Tuning a nanobody against YoeB

The starting design was a 113-residue nanobody resting its CDR loops against a largely helical face of YoeB, a putative mRNA interferase from Bacteroidota. All structures and binding effects here were computed, and none was tested experimentally.

Target: MGKYSVELVGTSKEDLQKIHKSGNKAIIKKIEALFLELSEHPQTGTGKPERLKNLPDMWSRRLDKKNRLLYTISEDLVVVYVVSLQGHYDDK

Starting binder: QVQLQESGGGLVQPGGSLRLSCAASGTNAKLDYAGWYRQAPGKERELVASIIVLDIANYAESVEGRFTISRDNVKNTLYLQMNSLKPEDTAMYYCRDEYSESWGQGTQVTVSS

Structure prediction before any mutation:
Amino acid sequence: MGKYSVELVGTSKEDLQKIHKSGNKAIIKKIEALFLELSEHPQTGTGKPERLKNLPDMWSRRLDKKNRLLYTISEDLVVVYVVSLQGHYDDK
Amino acid sequence: QVQLQESGGGLVQPGGSLRLSCAASGTNAKLDYAGWYRQAPGKERELVASIIVLDIANYAESVEGRFTISRDNVKNTLYLQMNSLKPEDTAMYYCRDEYSESWGQGTQVTVSS
């Protein structure tokens, strides 16, 4: 991990736990890579980093067609807060 | 090729503790998505615990609260802390790297008075 700590807040821990139980190795690997990027350079990288205008200081990264990772960056605390891993995590 | 070597098994009394280790070596020897499995005689191999990024862990219901999976990313070593051991925990314990699907040779845990 890089300079920033990556911390799970909001629904993100529950979201990641569902993904873990699904056993979807491809999406787990993408999340792993994104968390590394967030720890090193939270404003740039894969998944089309975008700042959301309607949610102050909220950023988005794409995981795949349906799933997005939402996060905030605290430069004062040197922390990235991952708020949610939005999308469909069906158990089917 | 990922090679996995378990250690730390042994004979212990009920209520005792053991700490299993799984050292990874070889090309791309990372344990970013890995787990511990066990197989008792006459039974199928079952998942005991699994770990992914940020140390998010998943446990079998039968061991939750008693076992703790962890890892040391510097040593590329996976651990299983086993507390409050019961006779039904007696099994061969295997480490698995989920990405490469590689298995270790196993380490025997025997819980007996």

Numbering runs sequentially along each chain, not by an antibody scheme. The binder's CDR2 laid Ile52, Val53, Leu54 and Ile56 across a hydrophobic target patch that included Leu8, Leu16, Ile28 and Phe35. In CDR3, Tyr99 hydrogen-bonded to target Glu32, and Glu101 formed a salt bridge with target Lys25.

The first mutant combined p.Val53Ile and p.Asn58Ser in CDR2, where the valine touched target Phe35 and the asparagine target His20 and Lys21. The modelled interaction got weaker, so the start remained the running best. Ile53 added target Ile31 and Glu32, and Ser58 kept the same partners, but binder Ile52 lost target Ile28. The extra bulk may have nudged the loop.

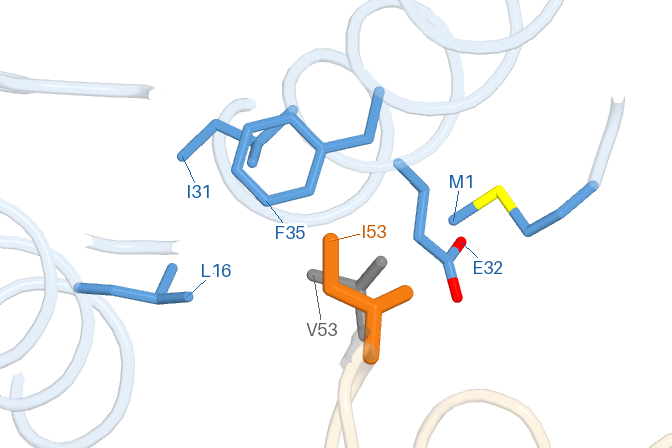
The p.Val53Ile site, with the old side chain gray, the new one orange, and target residues including Ile31, Glu32 and Phe35 blue. Only one of the repeated predictions is pictured each time, with dashes for its possible hydrogen bonds; a bond that most other predictions lack is treated as absent in the text.

Next came p.Asn58Leu and p.Tyr59Trp, replacing that same asparagine and a tyrosine with no lasting target contact. The modelled interaction grew stronger, and both mutations were carried forward. The pose shifted: Leu58 met target Leu16 and Gln17, Trp59 made a backbone hydrogen bond to Gln17, and binder Tyr33 gained a hydrogen bond to target His20. Leucine plausibly suited its nonpolar neighbour, though neither mutation was tested alone.

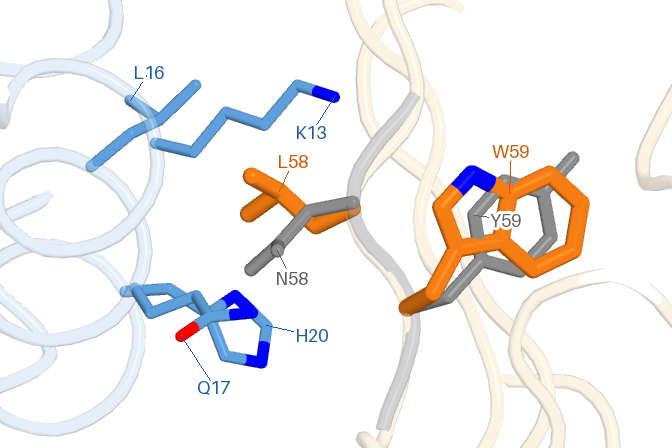
Mutations p.Asn58Leu and p.Tyr59Trp near target Leu16, Gln17 and His20, with the old binder laid onto the new pose.

The pair p.Asp32His and p.Leu54Val changed a CDR1 aspartate that grazed target Glu32 and a leucine now nestled against target Val6, Phe35 and Leu36. This made the modelled interaction much weaker. His32 hydrogen-bonded to target Glu32, but Val54 kept only target Leu36, and binder Val53 lost its backbone hydrogen bond to Glu32. Those losses probably outweighed the new bond.

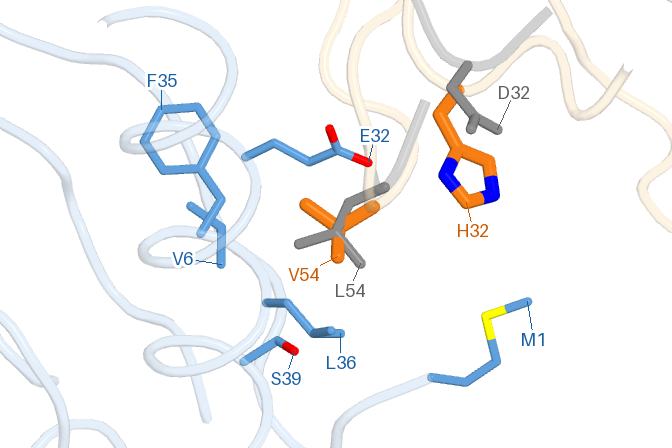
Mutations p.Asp32His and p.Leu54Val with target Val6, Glu32, Phe35 and Leu36.

On its own, p.Leu54Met replaced the same leucine beside target Val6, Phe35 and Leu36. The modelled interaction weakened. Methionine kept those partners and added target Ser39, so the contacts did not explain the result. A more flexible chain may have cost more to hold still.

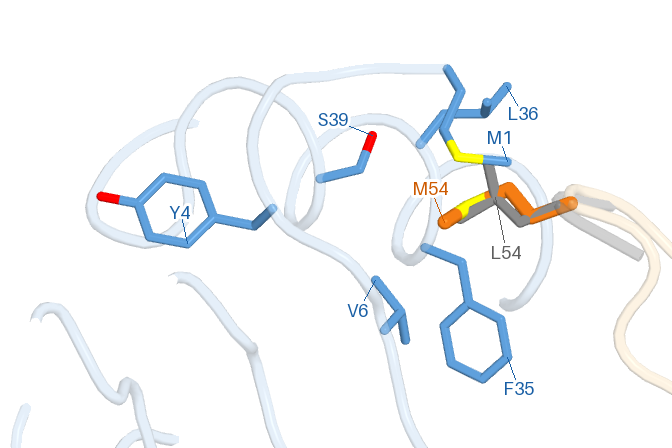
Mutation p.Leu54Met among target Val6, Phe35, Leu36 and Ser39.

With p.Leu58Met, the same swap was made against target Leu16 and Gln17. The modelled interaction was essentially unchanged, and leucine stayed. Methionine touched target Leu16 and His20, suggesting that either nonpolar chain could serve.

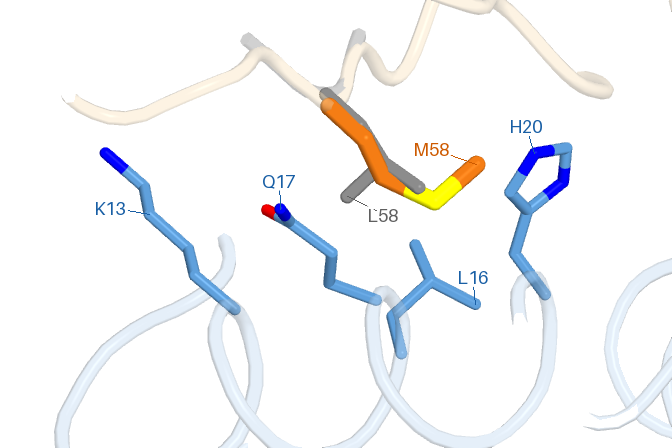
Mutation p.Leu58Met beside target Leu16, Gln17 and His20.

In CDR1, p.Asp32Glu and p.Tyr33Met altered the aspartate near target Glu32 and the tyrosine that hydrogen-bonded to target His20 and leaned on Ile28. A far weaker modelled interaction followed. The binder could not be placed reliably, leaving new contacts unknown. Losing the ring and extending an acid near another acid could both have hurt.

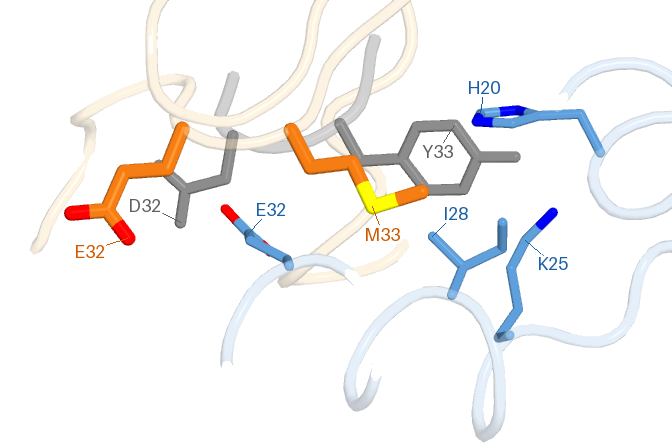
Mutations p.Asp32Glu and p.Tyr33Met with target His20, Ile28 and Glu32.

Another mutant joined p.Val53Lys with p.Glu98Gln. The valine lay against target Glu32, Phe35 and Leu36, and the CDR3 glutamate against target His20. The modelled interaction weakened sharply, with no dependable pose. Burying lysine's charge beside hydrophobic residues was a plausible cause, though the glutamine may have contributed.

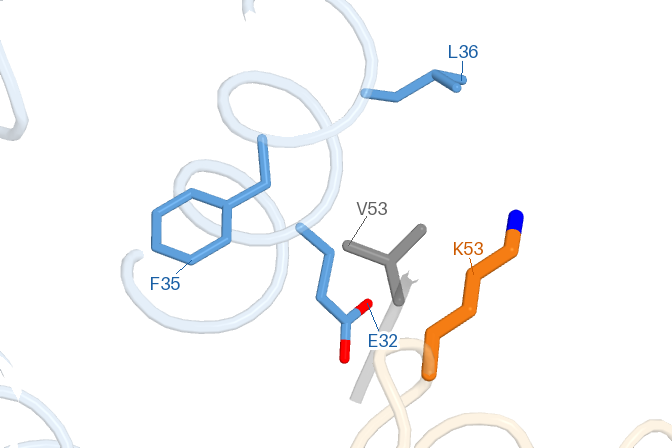
Mutation p.Val53Lys near target Glu32, Phe35 and Leu36.

The mutations p.Tyr33Trp and p.Glu98Asp changed two residues that both touched target His20. The modelled interaction became much weaker. Both replacements hydrogen-bonded to that histidine, but target Glu32 lost its bond to the binder's Val53 backbone and sat close to binder Asp32. A larger ring and shorter acid may have disturbed the fit, bringing like charges together.

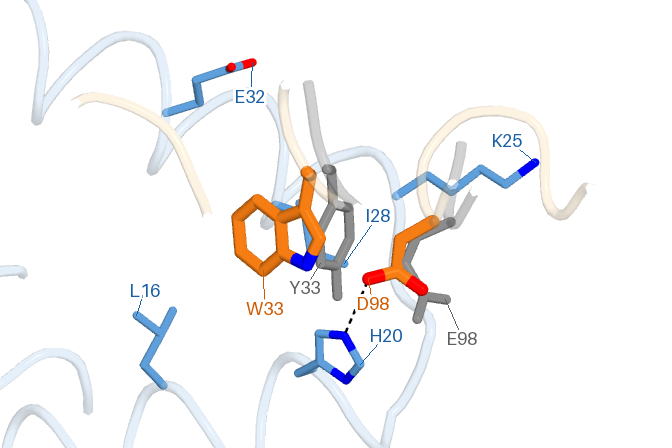
Mutations p.Tyr33Trp and p.Glu98Asp with target Leu16, His20, Ile28 and Glu32.

Back in CDR2, p.Ile52Tyr replaced an isoleucine resting on target Glu32 and Phe35. The modelled interaction strengthened, making this the running best. Tyr52 lay against target Leu16 and Ile28, while binder Leu58 picked up target Lys13. The ring probably filled hydrophobic space that isoleucine could not reach in this pose.

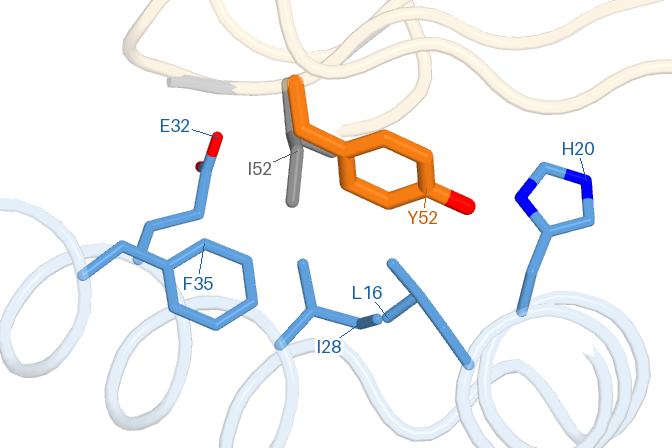
Mutation p.Ile52Tyr among target Leu16, Ile28, Glu32 and Phe35.

Then p.Ser50Asn came with the reversion p.Trp59Tyr. The serine only brushed target His20, as the tryptophan by now did target Gln17. The result was a stronger modelled interaction, and both mutations were kept. Asn50 still hardly met His20, and Tyr59 had no steady partner. Elsewhere, binder Tyr52 gained target Glu32 and binder Leu47 lost target His20. These small changes offered no clear explanation.

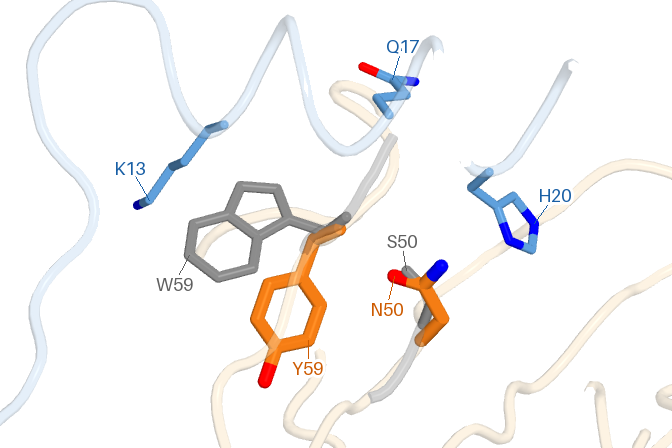
Mutations p.Ser50Asn and p.Trp59Tyr near target Lys13, Gln17 and His20.

The mutation p.Tyr52Thr exchanged the ring that spanned target Leu16, Ile28 and Glu32. The modelled interaction got far weaker, and no trustworthy pose emerged. Threonine was presumably too short and polar to cover that surface.

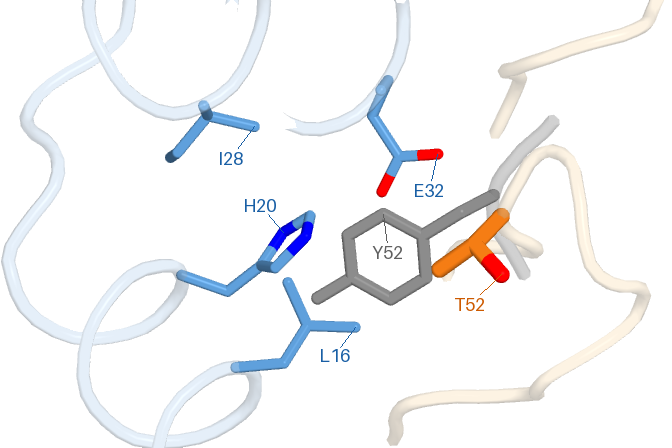
Mutation p.Tyr52Thr with target Leu16, Ile28 and Glu32.

Two tyrosines changed in p.Tyr33Arg and p.Tyr99Val. The first touched target His20 and Ile28, while the second touched target Ile28 and Lys29 and hydrogen-bonded to Glu32. The modelled interaction weakened greatly. Arg33 formed a salt bridge with target Glu32 but left His20, and Val99 merely skimmed target Lys25. The charge pair apparently could not replace the rings' packing and hydrogen bonds.

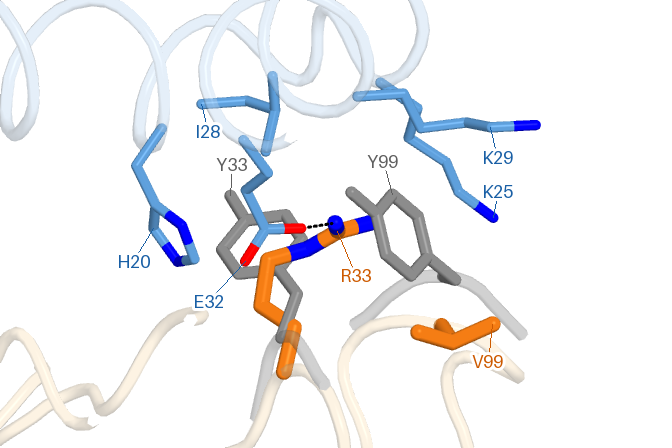
Mutations p.Tyr33Arg and p.Tyr99Val with target His20, Lys25, Ile28, Lys29 and Glu32.

With p.Leu54Tyr, a ring replaced the leucine against target Val6, Phe35 and Leu36. The modelled interaction came out much weaker. Tyr54 instead met target Met1 and Ser39 and hydrogen-bonded to the Gly2 backbone. It was probably too large for the leucine's niche.

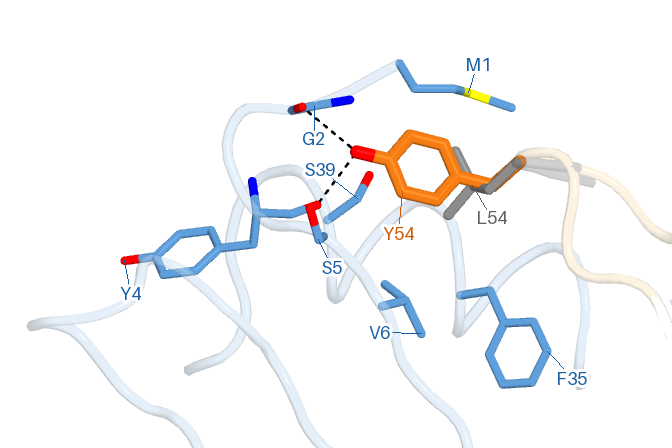
Mutation p.Leu54Tyr near target Met1, Gly2, Val6, Phe35 and Ser39.

Together, p.Tyr33Phe and p.Asn50Ala changed the tyrosine bonded to target His20 and the asparagine lightly touching it. This weakened the modelled interaction. Phe33 lay against target His20, Lys25 and Ile28 without the hydrogen bond, and Ala50 remained peripheral. The missing hydroxyl may have mattered, but its effect was not isolated.

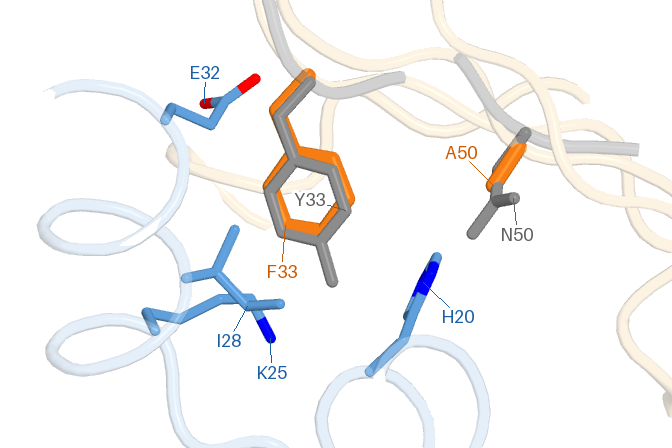
Mutations p.Tyr33Phe and p.Asn50Ala beside target His20, Lys25 and Ile28.

In p.Ile56Gly, glycine replaced a CDR2 isoleucine contacting target Val6, Leu8 and Phe35. The modelled interaction was far weaker, and the binder's placement became uncertain. Glycine likely left a hydrophobic gap and loosened the loop.

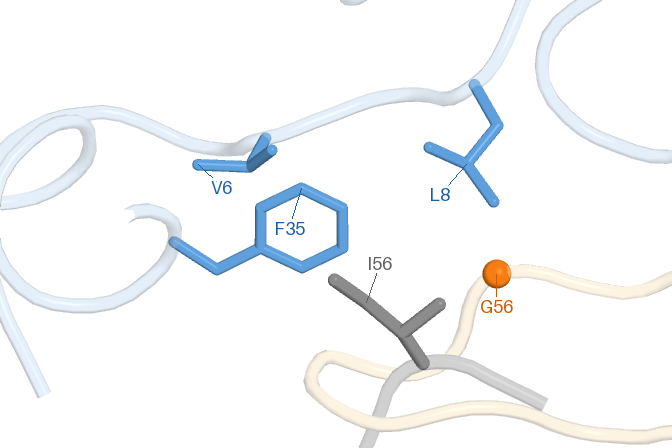
Mutation p.Ile56Gly with target Val6, Leu8 and Phe35.

The combination of p.Tyr52Ile and p.Ile56Leu revisited the ring on target Leu16, Ile28 and Glu32 and the isoleucine on target Val6, Leu8 and Phe35. It left the modelled interaction much weaker. Ile52 returned to target Glu32 and Phe35, and Leu56 kept only Phe35. Uncovering both sides of the hydrophobic patch was the likely cost.

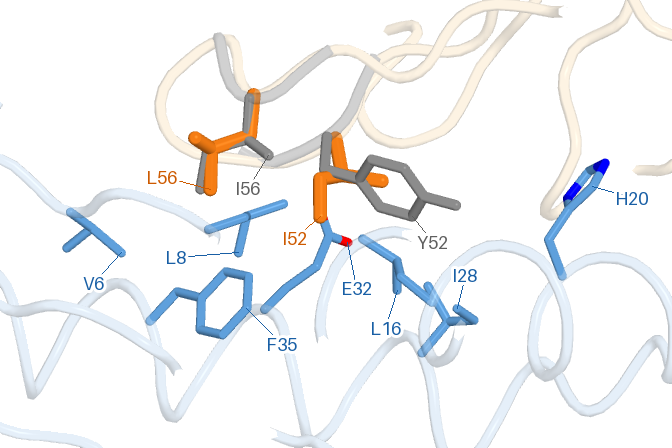
Mutations p.Tyr52Ile and p.Ile56Leu among target Val6, Leu8, Leu16, Ile28, Glu32 and Phe35.

In CDR3, p.Glu98Lys reversed the charge resting against target His20. The modelled interaction weakened steeply, and no pose was reliable. Repulsion from target Lys25 was possible, although the earlier mutants carrying glutamine or aspartate here also fared poorly, so shape may have mattered too.

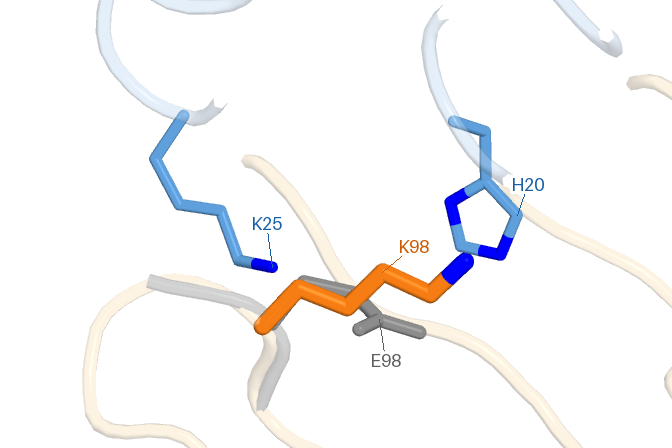
Mutation p.Glu98Lys near target His20 and Lys25, with the mutant laid onto the earlier design's pose.

The pair p.Asn50Arg and p.Leu58Val replaced the asparagine at the edge of target His20 and the leucine on target Lys13 and Leu16. The modelled interaction turned far weaker, without a pose firm enough to read contacts from. Arginine may have crowded the interface, or valine may have fallen short.

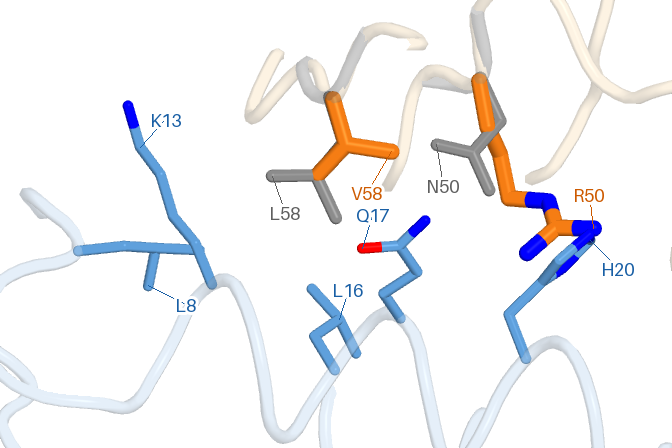
Mutations p.Asn50Arg and p.Leu58Val near target Lys13, Leu16 and His20, with the mutant laid onto the earlier design's pose.

The overall best design carried p.Ser50Asn, p.Ile52Tyr and p.Asn58Leu, with position 59 back at tyrosine. Its modelled interaction was far stronger than the start's, and its interface was confidently predicted.

Final binder: QVQLQESGGGLVQPGGSLRLSCAASGTNAKLDYAGWYRQAPGKERELVANIYVLDIALYAESVEGRFTISRDNVKNTLYLQMNSLKPEDTAMYYCRDEYSESWGQGTQVTVSS

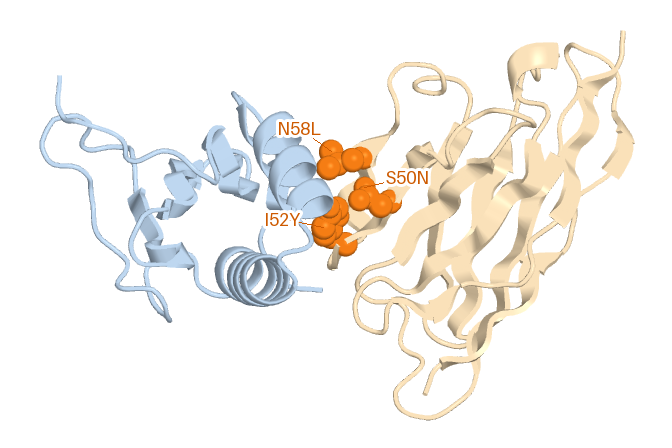
The final complex, with the target pale blue, the binder pale orange, and side chains that differ from the start as orange spheres.

Against this target, the predictions favored a closely fitted hydrophobic CDR2: Tyr52 across target Leu16 and Ile28, with the binder's Val53, Leu54 and Ile56 around target Phe35. Binder position 58 accepted leucine or methionine against target Leu16, whereas position 54 preferred leucine to every alternative tried.

Around that core, they favored keeping binder Tyr33, framework Tyr37 and Glu98 at target His20, binder Tyr99 at target Glu32, and binder Glu101 at target Lys25, although Tyr37 and Glu101 were never varied. They argued against small side chains at binder positions 52 and 56, a bulky ring at 54 and lysine at 98. Paired mutants also cautioned against positive charges at 33, 50 and 53, and against trading established packing for a new hydrogen bond or salt bridge.